The target is a bacterial RelE/ParE family toxin from a type II toxin-antitoxin system.

Target sequence: MVGPGYEVEFRPEAQRDLAAQDKRVAQLVIDRIRWLAEHFDEIRPEPLRGRAWRGVFKLRAGAYRVLYTVSRERRIVSVHRVGHRKDIYRAG

Starting nanobody, numbered sequentially along its chain: QVQLVESGGGLVRPGGSLRLSCAASGSDFLVYNMGWYRQAPGKQRELVARISVLGSTKYADSVKGRFTISRDNAKNAVYLQMNSLKPEDTAVYYCNARFFSSPDTDYWGQGTQVTVSS

Structure prediction before any mutation:
Amino acid sequence: MVGPGYEVEFRPEAQRDLAAQDKRVAQLVIDRIRWLAEHFDEIRPEPLRGRAWRGVFKLRAGAYRVLYTVSRERRIVSVHRVGHRKDIYRAG
Amino acid sequence: QVQLVESGGGLVRPGGSLRLSCAASGSDFLVYNMGWYRQAPGKQRELVARISVLGSTKYADSVKGRFTISRDNAKNAVYLQMNSLKPEDTAVYYCNARFFSSPDTDYWGQGTQVTVSS
């Protein structure tokens, strides 16, 4: 049984990242985030490796990545960054 | 900058249906949370329905089950399907665009009149 979906927050950096993408990329990323939030209880999040990324997960959207954290208690997915896979790990 | 133009309003009998459209032009429709508000004469503007960047919807209690908001990102358009219309739904309906959750970034259309009368 699928429970209620997760809510999504976009942190300011992610808002700017999405606004900077062309329409096709932004739509692809938005669709993948929607899918993640709707199905979060059914999936196995993919954690990033390394101490600087503890608690951070990635979602793949074609050549792009979405970096996020999650509160299972509050049922909220917090989107931190969106970017091309070759660039995304430069962000803070 | 986003420009919004509403259409689809008109006169309808109680129990009837109308579909409002909001055409958006300018930049970045995809990153705006969209909404419909309404204002009856002598009353304050009130929320009717909102739809987020992700398609999540929220409705005023007075319209739940009767109204449906949707967005078509390919056409830069937002719709409000209004079924089972009542006289108390009579108002000018306004389209709204807001950059994510930032209330000081609101853009408004000019409105379209909906009149529900016998």

All structures and binding effects described here are computed predictions rather than measurements.

## Variant 1: Leu54→Tyr

Leu54, in the binder's CDR2 loop, rests against target Val8, Phe10 and Ile33, and its backbone hydrogen-bonds to target Arg34. Given Leu54→Tyr, predicted binding drops sharply.

The model cannot place this variant reliably, which suggests that a bulky ring fits poorly where leucine sat. The starting sequence remains the working design.

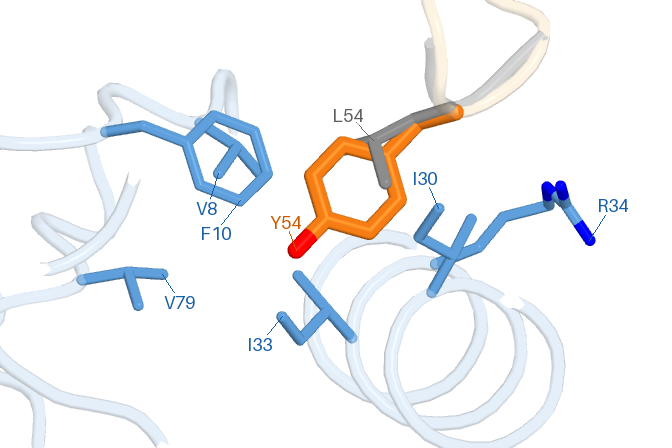
Leu54→Tyr is overlaid on the earlier pose, with the old side chain gray, the new one orange, and target residues including Val8, Phe10 and Ile33 blue. These views use one predicted model apiece and draw its polar contacts as dashes; the text goes by what most predictions agree on, which may be fewer bonds.

## Variant 2: Gly55→Tyr

Next along CDR2, Gly55 has no lasting contact with the target. According to the model, Gly55→Tyr likely enhances binding.

The new ring lies against target Arg34, although binder Leu54 loses its backbone hydrogen bond to that residue. Aromatic rings pack well against arginine, and this contact probably outweighs the loss. Tyr55 joins the working design.

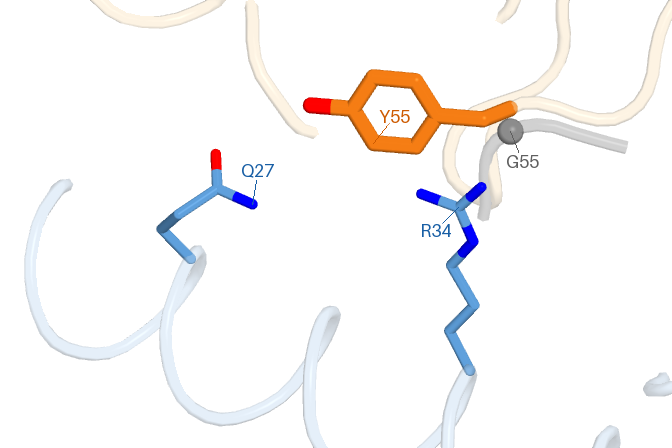
Gly55→Tyr is shown with target Gln27 and Arg34.

## Variant 3: Tyr55→Asp

This substitution replaces the ring on target Arg34 with a short acidic side chain. Carrying Tyr55→Asp, the binder forms a predicted interaction that roughly matches that of the working design.

Asp55 makes a salt bridge with Arg34. Binder Leu54 regains its backbone hydrogen bond, while binder Leu30 loses contact with target Gln27. Charge pairing and ring packing seem to be comparable ways of engaging this arginine. Tyr55 stays.

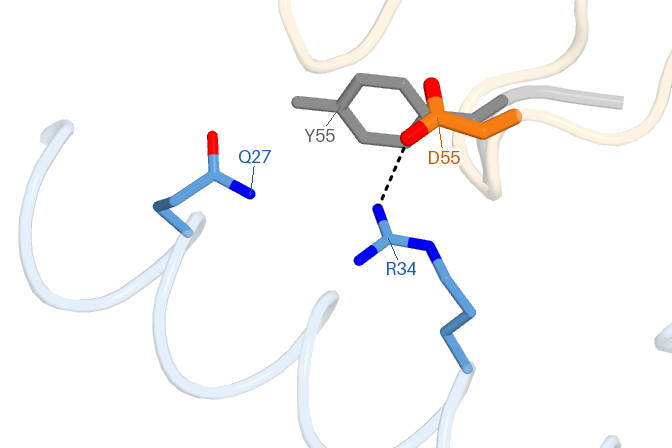
Tyr55→Asp appears beside target Gln27 and Arg34.

## Variant 4: Leu54→Gln

Leu54→Gln puts a polar amide where the binder touches target Val8, Phe10 and Ile33. The computed expectation is that this greatly weakens binding.

No dependable bound structure emerges. Burying an amide against these hydrophobic side chains would likely cost hydrogen bonds to water without replacing them. Leu54 is kept.

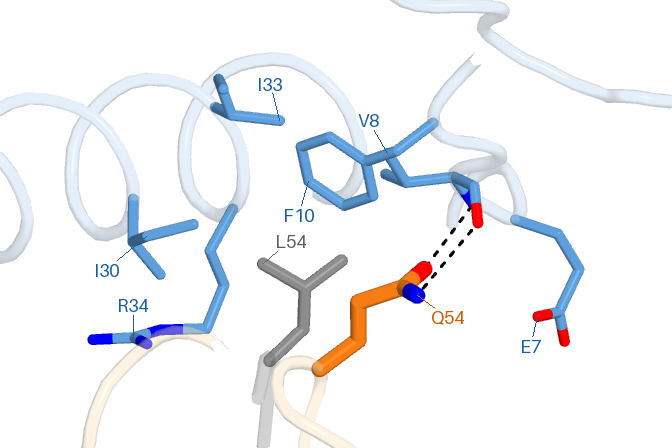
Leu54→Gln is drawn among target Val8, Phe10, Ile33 and Arg34.

## Variant 5: Phe99→His

In the binder's CDR3, Phe99 lies against Gln15 and Ala19 of a target helix. The Phe99→His variant's modelled grip is far looser than before.

Its position on the target is uncertain. Histidine is smaller and more polar, so it may cover the helix surface less well. Phe99 remains.

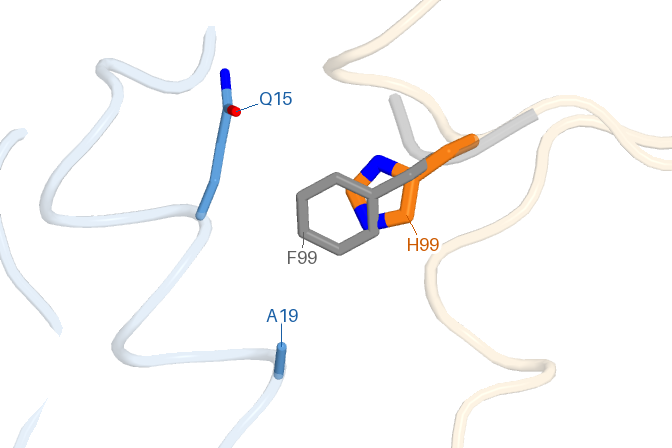
Phe99→His is shown with target Gln15 and Ala19.

## Variant 6: Val31→Ser

Val31, in CDR1, touches target Leu18 and Ala19. The Val31→Ser variant is predicted to bind much less tightly than the working design.

The model settles on no convincing complex. A small hydroxyl side chain presumably offers these nonpolar partners too little to pack against. The substitution is dropped.

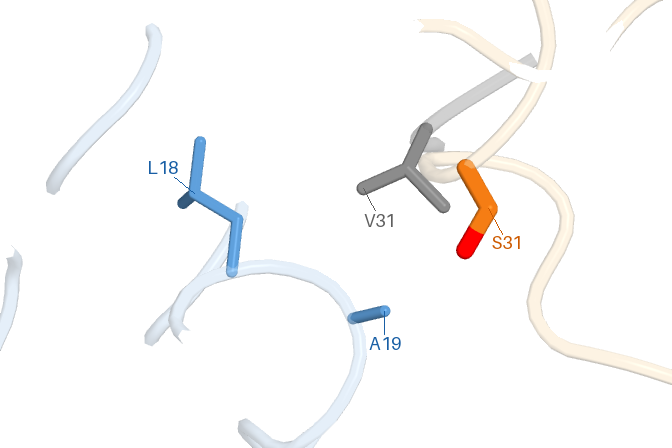
Val31→Ser is overlaid on the earlier pose beside target Leu18 and Ala19.

## Variant 7: Phe100→Trp

Phe100 of CDR3 meets target Phe10, Gln15 and Leu18. With Phe100→Trp, computed binding falls steeply.

The new contacts cannot be assigned with confidence. Tryptophan preserves aromatic character, so its larger size is the likelier difficulty. Phe100 stays.

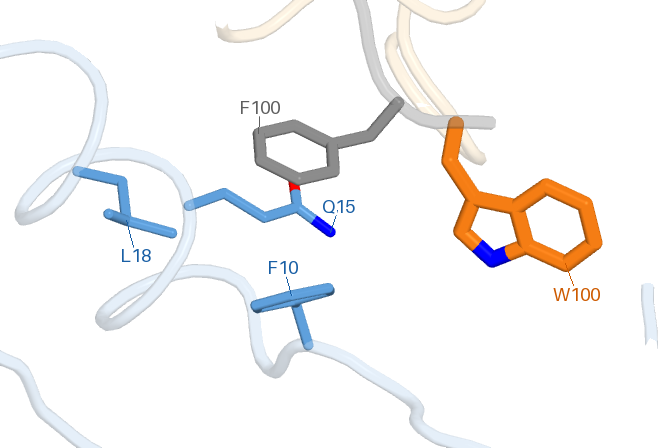
Phe100→Trp is overlaid on the earlier pose with target Phe10, Gln15 and Leu18.

## Variant 8: Ser52→Pro

Ser52 of CDR2 does not consistently touch the target. The model indicates that Ser52→Pro likely diminishes binding by a wide margin.

No reliable placement results, and there was no direct contact whose loss could explain it. Proline restricts the backbone and lacks an amide hydrogen, so it may distort the loop carrying binder Leu54 and Tyr55. Ser52 is retained.

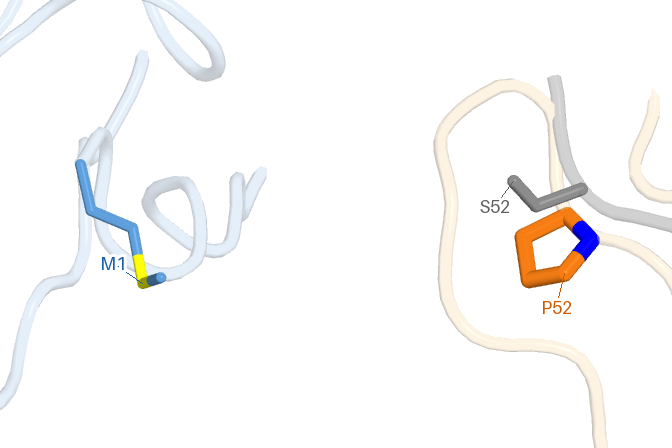
Ser52→Pro is shown with target Met1.

## Variant 9: Ser102→Asn

Ser102, in CDR3, also lacks a regular partner on the target. With Ser102→Asn, the binder forms a modelled interaction stronger than that of the working design.

Asparagine makes no persistent contact here either, so the contacts leave the gain unexplained. Asn102 is carried forward.

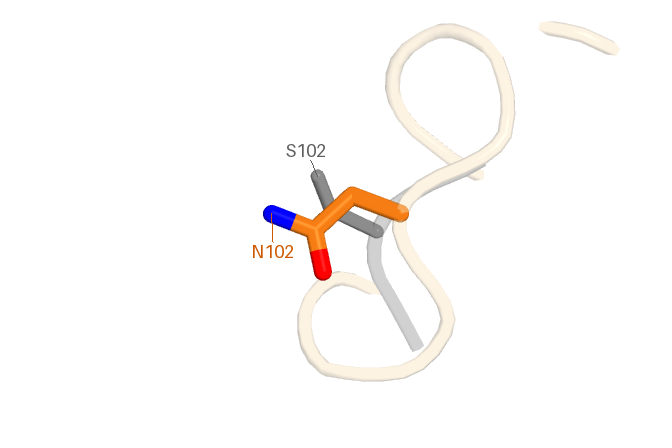
Ser102→Asn is shown with no target residue near enough to draw.

## Variant 10: Leu54→Asp

Binder Leu54 now nestles against target Val8, Phe10, Ile33 and Arg34, with its backbone hydrogen bond to Arg34 present again. Leu54→Asp is expected to weaken binding severely.

The model finds no trustworthy arrangement. Aspartate was tolerated at binder position 55, but here it would probably bury a charge against hydrophobic side chains. Leu54 stays.

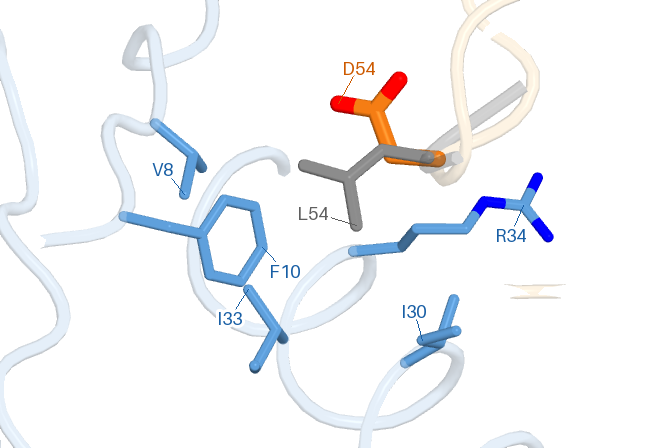
Leu54→Asp is overlaid on the earlier pose among target Val8, Phe10, Ile33 and Arg34.

## Variant 11: Leu54→Trp

The largest side chain now replaces the leucine facing target Val8, Phe10, Ile33 and Arg34. The Leu54→Trp variant's predicted hold is much looser than before.

Again the bound geometry is unresolved. Hydrophobicity alone seems insufficient, perhaps because the double ring needs more room than the site offers. The working design is unchanged.

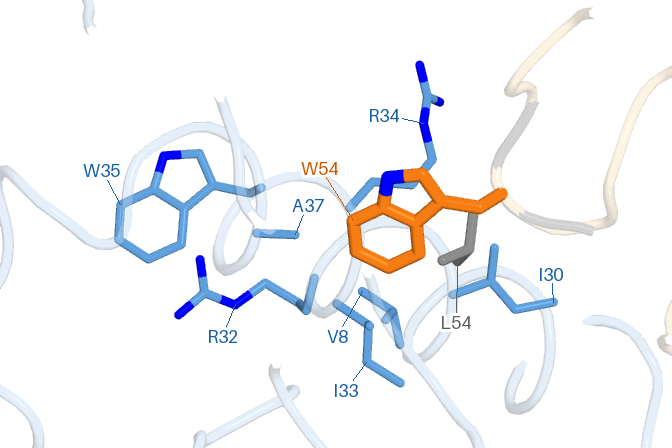
Leu54→Trp is overlaid on the earlier pose near target Val8, Ile30, Ile33 and Arg34.

## Variant 12: Ser56→Arg

Ser56, further along CDR2, makes no sustained target contact. The Ser56→Arg variant is computed to bind more tightly than the working design.

Arg56 forms a salt bridge with target Glu7 and a hydrogen bond to the backbone of target Tyr6. Its length and positive charge likely let it use partners beyond serine's reach. Arg56 is adopted.

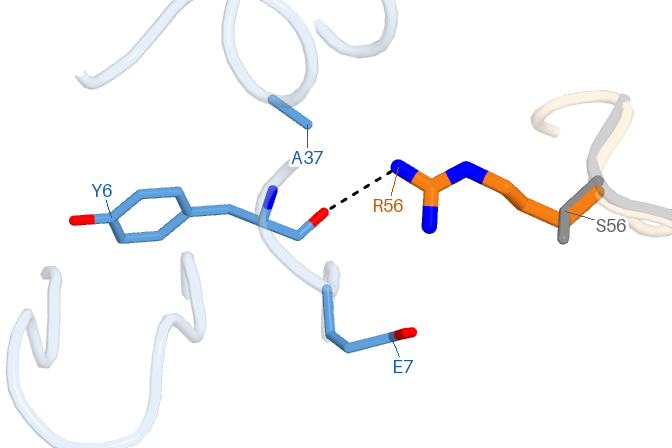
Ser56→Arg is drawn with target Tyr6, Glu7 and Ala37.

## Variant 13: Leu54→Tyr

Leu54→Tyr returns, now in a binder carrying Tyr55, Arg56 and Asn102. The outgoing leucine touches target Val8, Phe10, Ile33 and Arg34. Given this substitution, modelled binding drops.

This time the contacts can be read. Tyr54 hydrogen-bonds to target Glu7 and the Val8 backbone, and leans on Val8, Phe10 and Arg34. The Ile33 contact and the backbone bond to Arg34 disappear. Binder Leu30 also leaves target Ile30, and binder Val31 leaves target Ala19. Accommodating the ring may shift the binder at a cost the new hydrogen bonds cannot repay. Leu54 is kept.

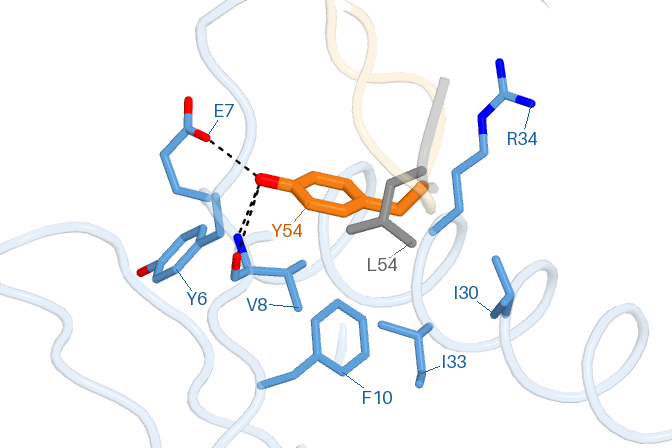
Leu54→Tyr is shown among target Glu7, Val8, Phe10, Ile33 and Arg34.

## Variant 14: Tyr55→Trp

Binder Tyr55 rests on target Arg34. By the model's account, Tyr55→Trp likely diminishes binding.

Tryptophan still meets Arg34, but binder Leu30 and Val31 lose their respective contacts with target Ile30 and Ala19. The larger ring may preserve its local contact by nudging CDR1 out of position. Tyr55 remains.

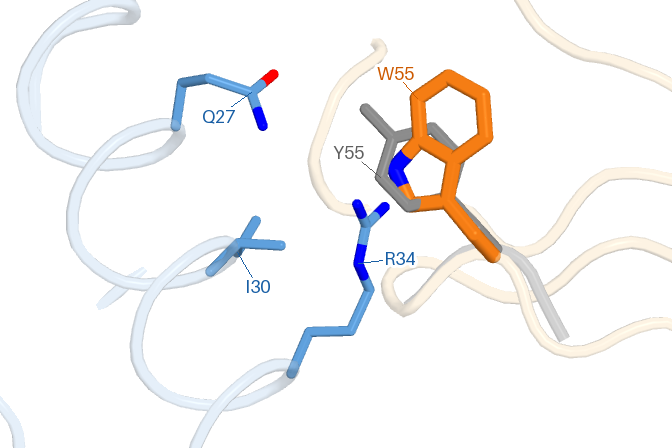
Tyr55→Trp appears with target Gln27, Ile30 and Arg34.

## Variant 15: Tyr55→Gly

Tyr55→Gly removes the ring from target Arg34 and restores the binder's original residue. The resulting interaction is predicted to be weaker than that of the working design.

Glycine makes no lasting contact, and binder Val31 parts from target Ala19. This reversal supports the inference that tyrosine still contributes with Arg56 and Asn102 in the binder. Tyr55 stays.

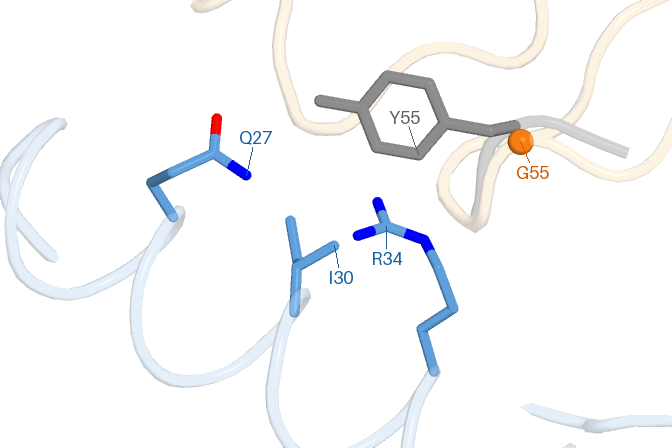
Tyr55→Gly is drawn beside target Gln27, Ile30 and Arg34.

## Variant 16: Leu54→Phe

Leu54→Phe introduces a wholly nonpolar ring where leucine meets target Val8, Phe10, Ile33 and Arg34. The prediction is that this greatly weakens binding.

No well-defined complex is obtained. Since phenylalanine, tyrosine and tryptophan all fall short, size and shape probably matter here alongside polarity. Leu54 is retained.

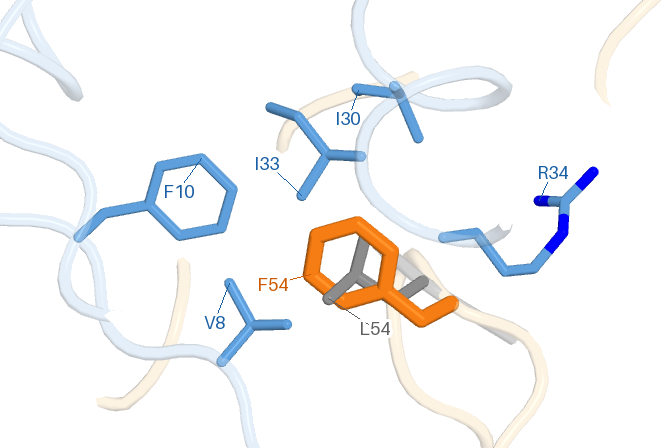
Leu54→Phe is shown among target Val8, Phe10, Ile33 and Arg34.

## Variant 17: Val31→Leu

This substitution adds one carbon to the CDR1 side chain touching target Leu18 and Ala19. The Val31→Leu variant's computed grip is far tighter than before.

Leu31 keeps both partners, and binder Asn102 gains a hydrogen bond to target Gln15. Meanwhile, binder Leu30 gives up target Lys23 and Ile30, and binder Phe99 gives up Gln15. Taken with the serine result, this suggests that fuller nonpolar packing helps, although a resettling of the interface may contribute too. Leu31 enters the working design.

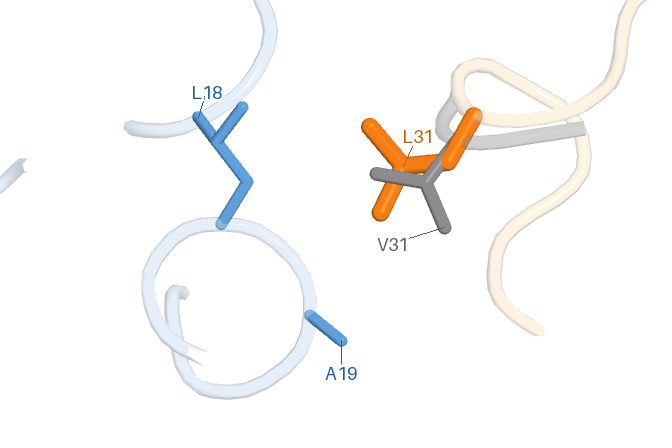
Val31→Leu appears beside target Leu18 and Ala19.

## Variant 18: Phe100→Met

A flexible chain replaces the CDR3 ring that touches target Phe10, Gln15 and Leu18. The Phe100→Met variant is predicted to bind far less tightly than the working design.

Methionine reaches the same residues. Binder Leu30 recovers target Lys23, but binder Asn102 loses its hydrogen bond to Gln15. Having the same neighbours need not mean fitting equally well: with tryptophan also disfavored, the site seems to prefer a flat ring of phenylalanine's size. Phe100 stays.

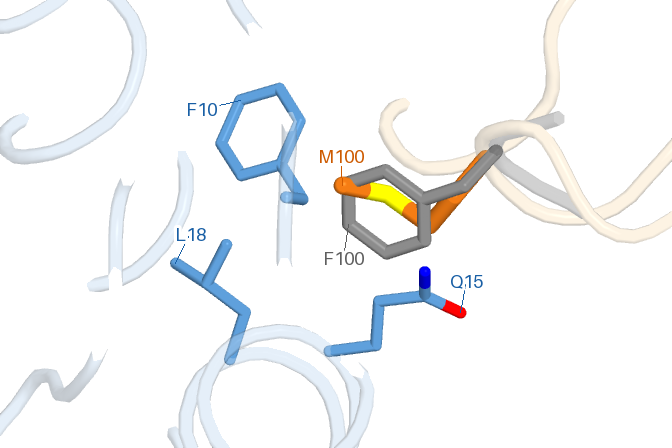
Phe100→Met is shown with target Phe10, Gln15 and Leu18.

## What the target wants from a binder

The best design overall carries Val31→Leu + Gly55→Tyr + Ser56→Arg + Ser102→Asn. Its interface is modelled with confidence, and its predicted binding is far stronger than that of the starting nanobody.

Final sequence: QVQLVESGGGLVRPGGSLRLSCAASGSDFLLYNMGWYRQAPGKQRELVARISVLYRTKYADSVKGRFTISRDNAKNAVYLQMNSLKPEDTAVYYCNARFFSNPDTDYWGQGTQVTVSS

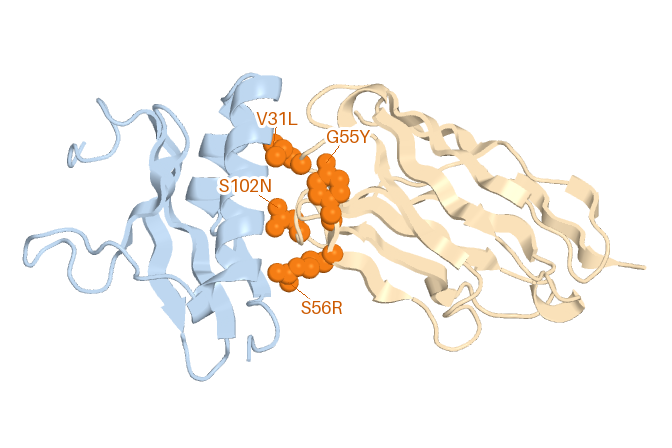
The whole final complex shows the target in pale blue and the binder in pale orange, with side chains that differ from the start as orange spheres.

The predictions favor a closely fitted hydrophobic core. Binder position 54 prefers leucine against target Val8, Phe10 and Arg34 over every polar, acidic or aromatic replacement tried. Position 100 prefers phenylalanine to tryptophan or methionine against target Phe10, Gln15 and Leu18. At position 31, facing target Leu18 and Ala19, leucine does much better than valine, and serine does much worse.

Around that core, they favor partners for the target's charged side chains. Binder position 55 can engage target Arg34 with tyrosine or, in the one background tested, aspartate, while glycine and tryptophan do less well. Arginine at binder position 56 pairs with target Glu7. Asparagine at position 102 also helps, though its benefit appears before its hydrogen bond to target Gln15 does. Binder Leu30, Val53 and Asn73 touch the target too, but their preferences are untested.

The predictions argue against proline at binder position 52, greater polarity at 31, 54 or 99, and bulkier rings at 54, 55 or 100.